Designing an antibody against an LTXXQ motif family protein

The binder covers a mostly helical surface on an LTXXQ motif family protein from Flavobacteriaceae. One stretch of this surface presents leucines, a methionine, a tyrosine and a glycine. Another carries polar and charged residues and a second glycine, then runs into a loop.

Target sequence: MKKIFFSTLFLFAISNVTFAQEKKEADAKTLAKAELNELVAEITLDNSLENGLYMLLVYKHDALAKATSDNERNAVYETMKSKLDGSLTPEQLKKLKSNKKLYENLIK

Starting antibody Fv: VH: QVQLVQSGAEVKKPGASVKVSCKAFGYTLTDHDIHWVRQAPGQGLEWVGWIDPRFLLTNYAQKFQGRVTMTRDTSISTAYMELSRLRSDDTAVYYCAREYDPIGGLDIWGQGTMVTVSS VL: DIQMTQSPSSVSASVGDRVTIACRASESIEDKLNWYQQRPGKAPQLLIYAASKLHSGVPSRFSGSGSGTDFTLTINSLQPEDFATYYCQQGIRGPFTFGGGTKLEIK

Predicted structure:
């Protein structure tokens, strides 16, 4: 099965749902910030990595709110796992994975 | 039509820094990760790191940690790799390469940038 | 880090021969194995991804097989343009390490 790349899955026309879109974006940022706060309590991140992971978490919540199938949701989970695992050092990742509940919540 | 075009060869002294550019043509830079791979003369391929140009996420091989920085400028569709505190064993051709689908390997490579470090 | 070991380091063969090149990972990488061809003085080119899938435009005489830790690139009916160095690379997690390469020389 061809792996669905992040940008291809989530190109939406912006034209039609101004208020609902604005609320979904605000909800995604709120959820992402809460998850980021838990993450930085567990591992040390420099400012650049922290900002990138925040944006990735915002992406996750926005994409999941828009997903309409299990295939779309699973593609988001795969993207989150790939990007999160790939952006941390081995030491950071080992520490994060020792908190299995947090790790799973960040991906899903 | 899809291609990556890198900046020209560099000659540097030990202790200096080099910044190699990699301009993407024929696709949107933020749609695919960019990997940097180097090859010392007569040697094999060595992975340096990657950047997700959408989220500015990076990861570097341990031997480059603290000396390499990967960045991008989406307004000119360009990725960069900067390597600091150069030493003679950093002499290599540096390639940028686009990740095809996350399962599908590095499908488009730049032409390579020779970086020579000599006193 | 996942170590990738290629063998042989070099091979000489004649046009028309069948050549196999092995790549072994130090731990399971599932099917996340890529093969590249690098001709002298050129950038590498993707041949095979996901262990066995041919990249667009790659001749059918190239094939890949394997999963887990043991992988093989096969070139059937070797052609003069196949003179090159071949590299495997694991794509399962960073650092995305390469094998040491196999230089194919045509007699």
């Amino acid at each position: 099965m061809k792996k669905i790349f992040f940008s291809t899955l989530f190109l939406f026309a912006i034209s039609n749902v101004t208020f609902a879109q604005e609320k979904k974006e605000a909800d995604a940022k709120t959820l992402a910030k809460a998850e980021l706060n838990e993450l930085v309590a567990e591992i040390t991140l420099d400012n650049s990595l922290e900002n990138g992971l925040y944006m990735l978490l915002v992406y996750k919540h926005d994409a999941l709110a828009k997903a309409t199938s299990d295939n779309e949701r699973n593609a988001v989970y795969e993207t989150m796992k790939s990007k999160l695992d790939g952006s941390l050092t081995p030491e950071q990742l080992k520490k994060l994975k020792s908190n299995k509940k947090l790790y799973e919540n960040l991906i899903k | 039509q899809v291609q990556l075009v890198q900046s020209g060869a560099e000659v540097k002294k030990p202790g200096a820094s080099v910044k190699v550019s990699c301009k993407a043509f024929g696709y949107t830079l933020t749609d695919h990760d960019i990997h940097w791979v180097r090859q010392a003369p007569g040697q094999g391929l060595e992975w340096v790191g990657w950047i997700d140009p959408r989220f500015l996420l990076t990861n570097y091989a341990q031997k480059f940690q603290g000396r390499v920085t990967m960045t991008r400028d989406t307004s000119i569709s360009t990725a960069y790799m900067e390597l600091s505190r150069l030493r003679s064993d950093d002499t290599a051709v540096y390639y940028c390469a686009r990740e095809y689908d996350p399962i599908g390997g590095l499908d488009i490579w730049g032409q390579g940038t020779m970086v020579t470090v000599s006193s | 880090d996942i170590q990738m070991t290629q063998s042989p380091s070099s091979v000489s063969a004649s046009v028309g021969d069948r050549v196999t090149i092995a790549c072994r990972a130090s731990e399971s990488i599932e099917d996340k194995l890529n093969w590249y061809q690098q001709r002298p003085g050129k950038a590498p080119q993707l041949l095979i991804y996901a262990a066995s899938k041919l990249h667009s435009g790659v001749p059918s005489r190239f094939s890949g097989s394997g999963s887990g830790t043991d992988f093989t690139l096969t070139i059937n009916s070797l052609q003069p343009e196949d003179f090159a160095t071949y590299y495997c690379q694991q794509g399962i997690r960073g650092p995305f390490t390469f094998g040491g390469g196999t230089k194919l020389e045509i007699k």

The prefixes H: and L: mark the binder's heavy and light chains, and target residues have no prefix. Numbering is sequential along each chain. Nothing here is measured in an assay: the structures and all effects on binding are computed predictions.

In the starting design, H:Phe55 and H:Leu57 of the CDR-H2 loop lie against the leucine-rich stretch. H:Asp33 and H:Asp52 form salt bridges with target Lys83, while H:Trp50 and H:Asn59 rest on target Gly86. Each variant is compared with the baseline, the best design so far.

Problem: What does H:Leu57Ile do in CDR-H2?

Solution: It ranks worse, so leucine stays. Both isomers contact target Gly52 and Ser87, but isoleucine exchanges Leu53 for Leu56. As the two are similarly hydrophobic, the likely cause is shape: branching next to the backbone may suit this surface less well.

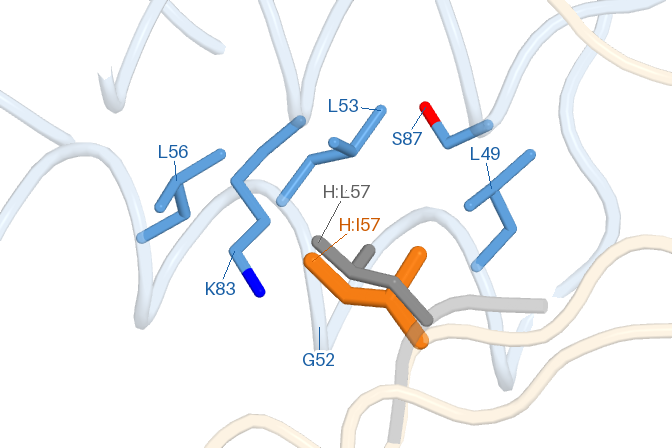
H:Leu57Ile, with the old side chain gray, the new one orange, and target residues including Gly52, Leu53, Leu56 and Ser87 blue. In every panel, a dashed line is a polar contact in that particular model; the text follows the consensus of the predictions, so the two can differ.

Problem: How does H:Asp101Glu fare in CDR-H3?

Solution: The variant ranks about the same and is not adopted. Neither residue makes a lasting contact with the target, and an extra methylene group seems tolerable when the negative charge is kept.

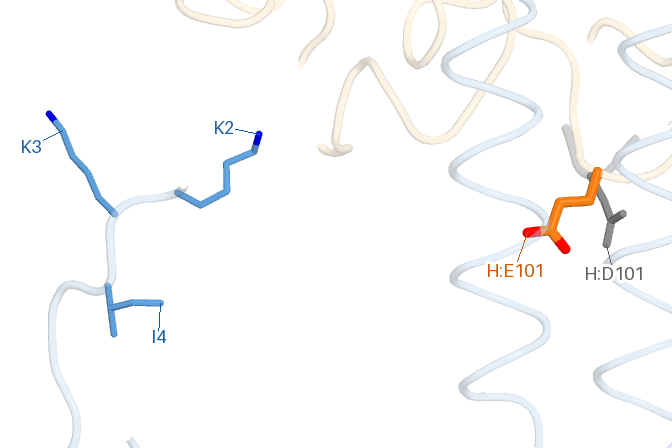
H:Asp101Glu with target Lys2, Lys3 and Ile4.

Problem: What follows from H:Pro102Ala in the same loop?

Solution: Predicted binding is essentially unchanged, and proline remains. The proline has no consistent target contact in this baseline, and alanine only grazes Ser82, so there appears to be little to gain or lose.

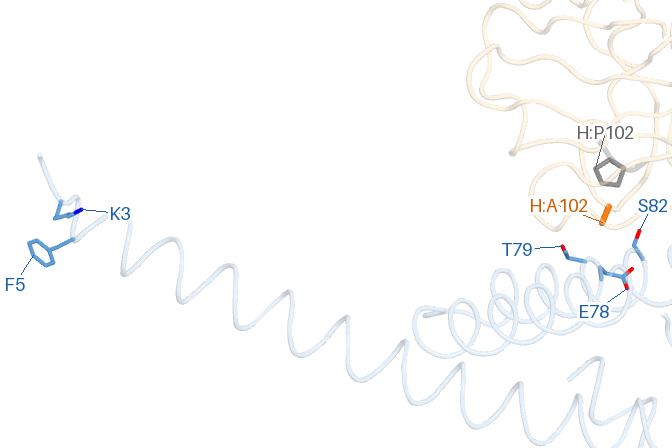
H:Pro102Ala with target residues including Glu78, Thr79 and Ser82.

Problem: What is the effect of H:Asp52Gln in CDR-H2?

Solution: It is predicted to impair binding and is set aside. Glutamine still lies against target Lys83, but a hydrogen bond to that residue's backbone takes the place of the salt bridge. A new salt bridge also appears between L:Glu30 and target Lys81. Apparently these gains do not make up for the lost charge pairing.

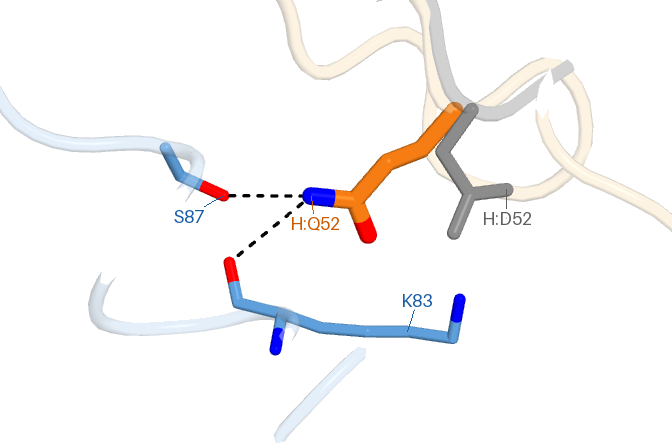
H:Asp52Gln with target Lys83 and Ser87.

Problem: How does H:Asp52Glu compare with the baseline?

Solution: This variant is inferior by the score. Glutamate keeps the negative charge and still touches target Lys83, yet the salt bridge disappears. Charge alone therefore seems insufficient, and the longer side chain probably puts its carboxylate in a poor position to pair.

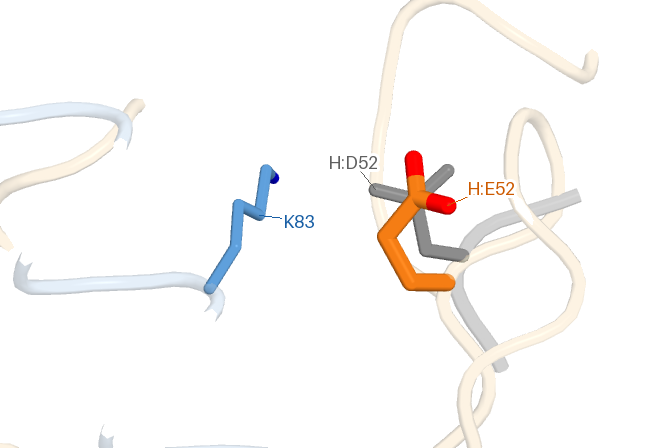
H:Asp52Glu beside target Lys83.

Problem: What happens with H:Asp52Asn?

Solution: It ranks far worse, and aspartate stays. The antibody can no longer be placed reliably on the target, so new contacts cannot be read. Asparagine is nearly the size of aspartate but cannot form a salt bridge with Lys83. Together, the replacements here suggest that both the charge and the short reach matter.

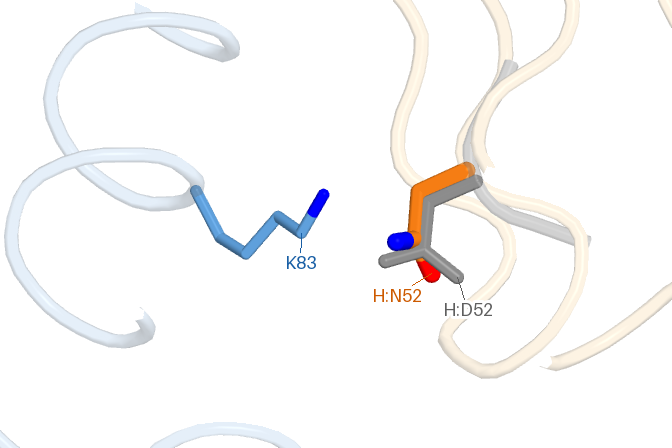
H:Asp52Asn with target Lys83.

Problem: What does H:Gly104Arg do in CDR-H3?

Solution: It is predicted to improve binding and enters the baseline. Neither glycine nor arginine holds a steady contact with the target. The antibody shifts its position, and H:Asn59 loses its hydrogen bond to the backbone of target Leu88. These contacts do not explain the gain, though replacing a flexible glycine could alter the loop's shape.

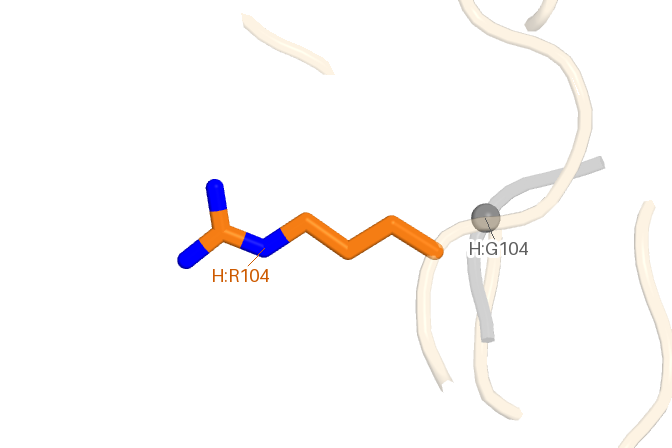
H:Gly104Arg, with no target residue near enough to draw.

Problem: How does H:Phe55Leu fare in CDR-H2?

Solution: The replacement is computed to be unfavorable and is dropped. Phenylalanine spans target Met55, Leu56 and Tyr59, whereas leucine reaches only the first two. H:Leu57 picks up a contact with Leu56, but this seems not to offset the loss of aromatic packing against Tyr59.

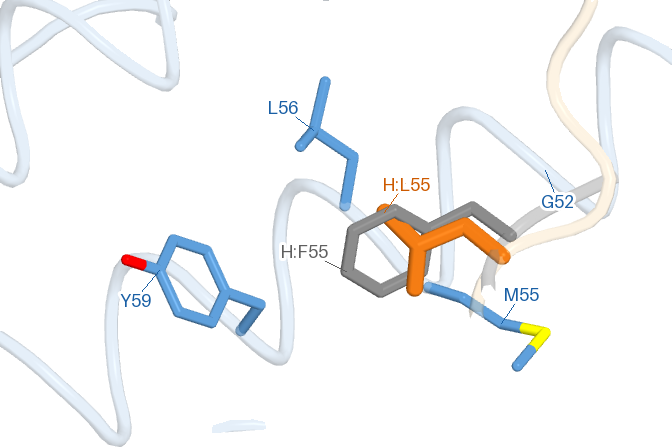
H:Phe55Leu with target Gly52, Met55, Leu56 and Tyr59.

Problem: What comes of L:Gly94Ile in CDR-L3?

Solution: The variant ranks better and becomes the baseline. Glycine has no stable contact here, while isoleucine settles against target Gly86. A glycine in a helix leaves the backbone accessible, and covering it with a nonpolar side chain plausibly extends the interface.

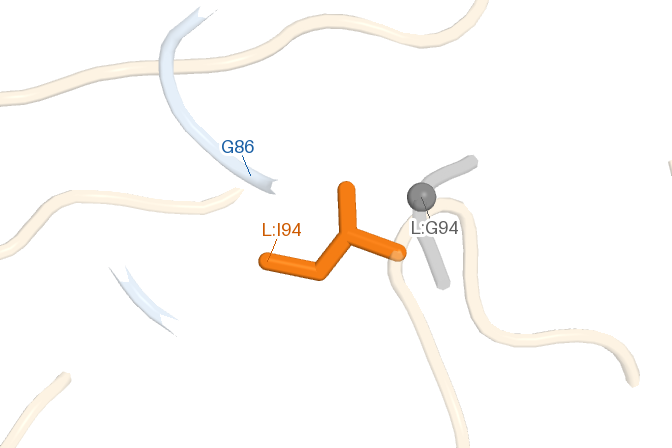
L:Gly94Ile beside target Gly86.

Problem: What is the effect of H:Asp101Ser in CDR-H3?

Solution: It is predicted to impair binding greatly, so aspartate is retained. The antibody moves on the target, although neither side chain makes a persistent contact with it, and the contacts leave the loss unexplained. Since glutamate is tolerated in an earlier baseline, a negative charge here may help organize the loop.

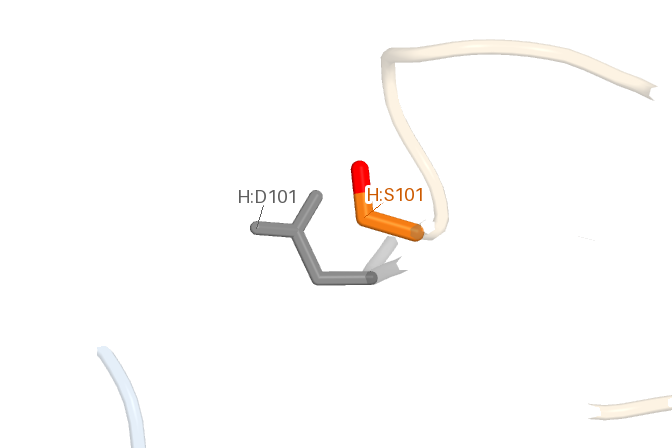
H:Asp101Ser, with no target residue close enough to show.

Problem: How does H:Phe55Asp compare with the baseline?

Solution: It is far inferior by the score and is discarded. In this baseline the phenylalanine covers target Gly52, Met55, Leu56 and Tyr59, while the variant yields no trustworthy arrangement of the complex. Aspartate removes the ring and offers a charge to a largely nonpolar patch, where burying it would probably be costly.

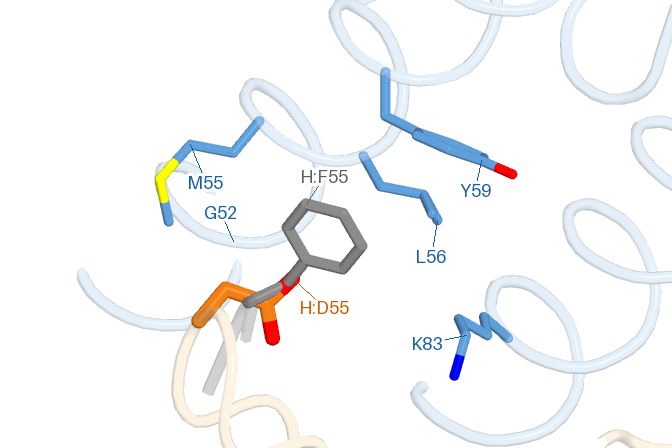
H:Phe55Asp laid onto the earlier design's pose, with target Gly52, Met55, Leu56, Tyr59 and Lys83.

Problem: What does H:Asp33Phe do in CDR-H1?

Solution: It is computed to be strongly unfavorable, and the baseline stands. Aspartate supplies one of the salt bridges to target Lys83, and with phenylalanine the antibody's placement becomes uncertain. The lost charge, the added bulk or both could be responsible.

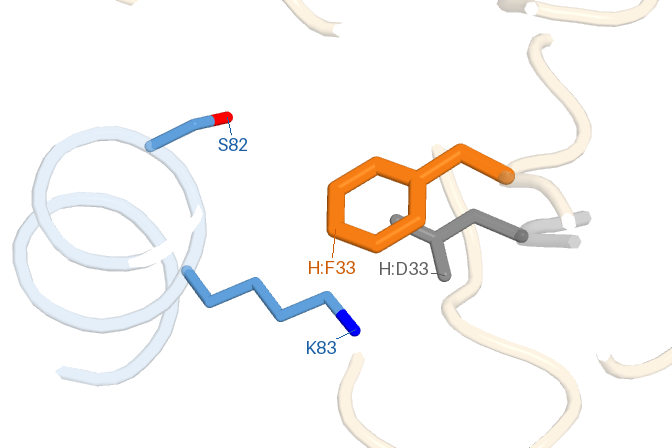
H:Asp33Phe with target Ser82 and Lys83.

Problem: What happens with H:Phe55Trp?

Solution: The variant ranks worse and is not kept. Tryptophan retains target Met55, Leu56 and Tyr59, but gives up Gly52 and reaches Lys83. Elsewhere, H:Asn59 regains its hydrogen bond to the Leu88 backbone. The larger ring may fit the patch less closely or crowd the lysine, so being aromatic does not seem to be enough.

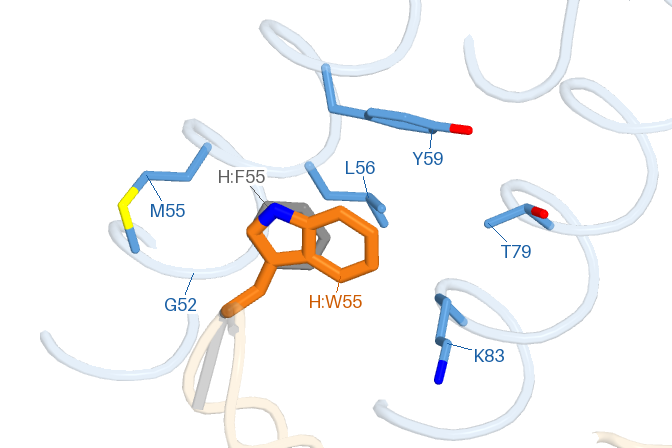
H:Phe55Trp with target residues including Gly52, Met55, Leu56, Tyr59 and Lys83.

Problem: How does H:Arg54Pro fare in CDR-H2?

Solution: Proline is predicted to impair binding, so arginine stays. Arginine only brushes target Met55 and Tyr59, and proline has no regular contact, while H:Trp50 gains one with Lys83. Those light touches may count, or proline may constrain the backbone of a loop that carries much of the interface.

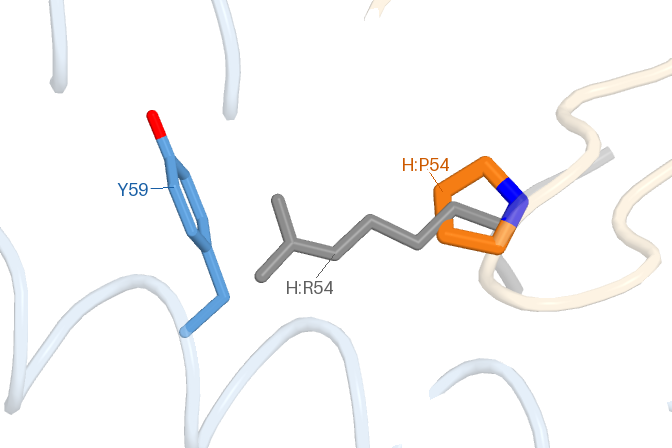
H:Arg54Pro with target Tyr59.

Problem: What follows from H:Trp50His in the same loop?

Solution: It ranks far worse, and tryptophan remains. Tryptophan lies over target Gly86 and Ser87, whereas histidine keeps no steady hold on the target. The losses extend to its neighbors: H:Phe55 leaves Gly52, H:Leu57 leaves Ser87, and H:Asn59 no longer packs against Gly86. This suggests that the broad indole ring both covers the helix and helps seat the loop.

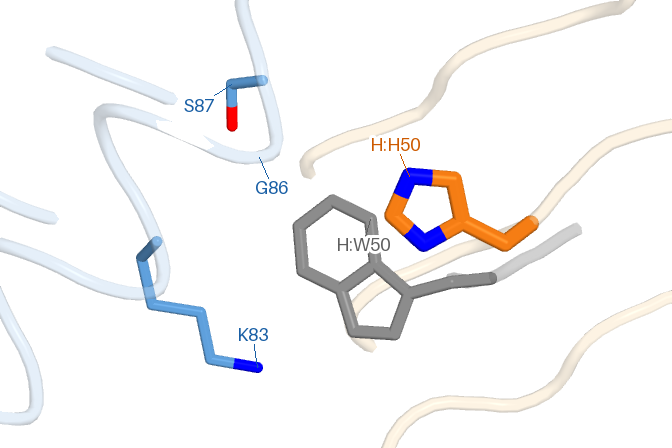
H:Trp50His with target Lys83, Gly86 and Ser87.

Problem: What is the effect of H:Phe55Ser?

Solution: The replacement is computed to be highly unfavorable and is dropped. Serine merely skims target Gly52 and Met55 and loses Leu56 and Tyr59. H:Leu57 exchanges Ser87 for Leu56, and H:Pro102 meets Thr79. A small polar side chain probably leaves too much of the hydrophobic patch uncovered for these adjustments to compensate.

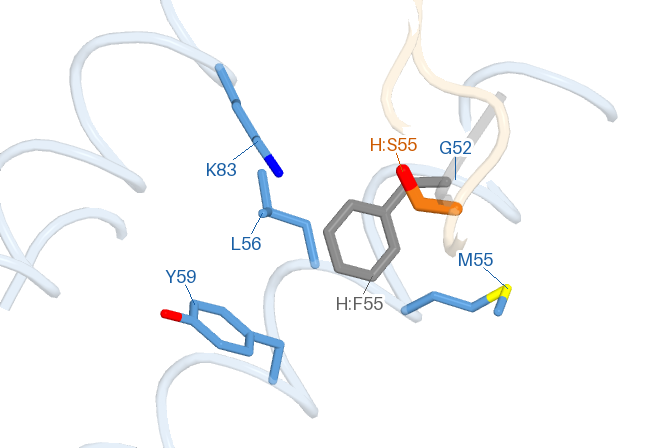
H:Phe55Ser with target Gly52, Met55, Leu56, Tyr59 and Lys83.

Problem: What does H:Thr58Lys do in CDR-H2?

Solution: It is superior by the score and is carried forward. Threonine lightly touches target Gly86 and Ser87, and lysine only grazes Ser87. Around it, H:Trp50 gains Lys83 and H:Leu57 gains Leu56, while H:Asn59 recovers its hydrogen bond to the Leu88 backbone but loses its packing against Gly86. The benefit thus appears indirect, perhaps arising from how the loop sits.

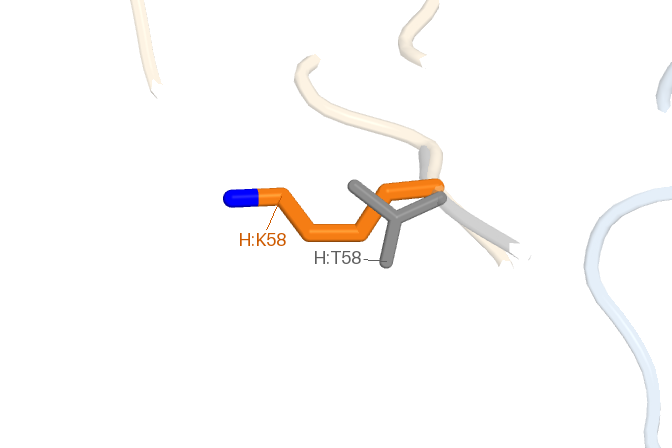
H:Thr58Lys, with no target residue near enough to draw.

The best design overall is H:Thr58Lys + H:Gly104Arg + L:Gly94Ile. It ranks far better than the starting design, and its interface is predicted with confidence.

Final sequence: VH: QVQLVQSGAEVKKPGASVKVSCKAFGYTLTDHDIHWVRQAPGQGLEWVGWIDPRFLLKNYAQKFQGRVTMTRDTSISTAYMELSRLRSDDTAVYYCAREYDPIRGLDIWGQGTMVTVSS VL: DIQMTQSPSSVSASVGDRVTIACRASESIEDKLNWYQQRPGKAPQLLIYAASKLHSGVPSRFSGSGSGTDFTLTINSLQPEDFATYYCQQGIRIPFTFGGGTKLEIK

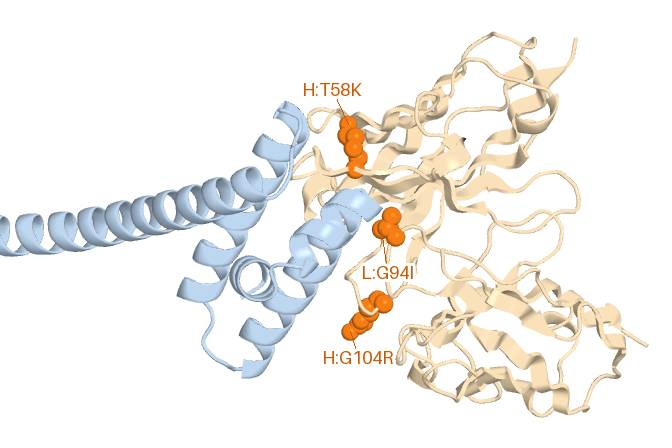
The whole final complex, with the target pale blue, the binder pale orange, and the side chains that differ from the start as orange spheres.

Against this target, the predictions favor a binder that combines closely fitted hydrophobic packing with short acidic side chains around Lys83. H:Asp33 and H:Asp52 supply the salt bridges. H:Phe55 covers target Gly52, Met55, Leu56 and Tyr59, with H:Leu57 beside it on Gly52, Leu53, Leu56 and Ser87. The large ring of H:Trp50 lies across Lys83, Gly86 and Ser87, and a nonpolar side chain at L:Ile94 adds cover over Gly86. H:Asn59 hydrogen-bonds to the backbone of Gly86 and Leu88, though no variant tests it, and H:Pro102 rests on Ser82 in the final complex.

The predictions also favor H:Lys58, H:Arg104 and an acidic residue at H:101, all with little or no direct contact. They argue against neutralizing or lengthening H:Asp52, putting a bulky nonpolar ring at H:33, shrinking H:Trp50, and placing isoleucine at H:57 or proline at H:54. At H:55 they prefer phenylalanine to both leucine and tryptophan, and small polar or charged residues are the ones most to be avoided.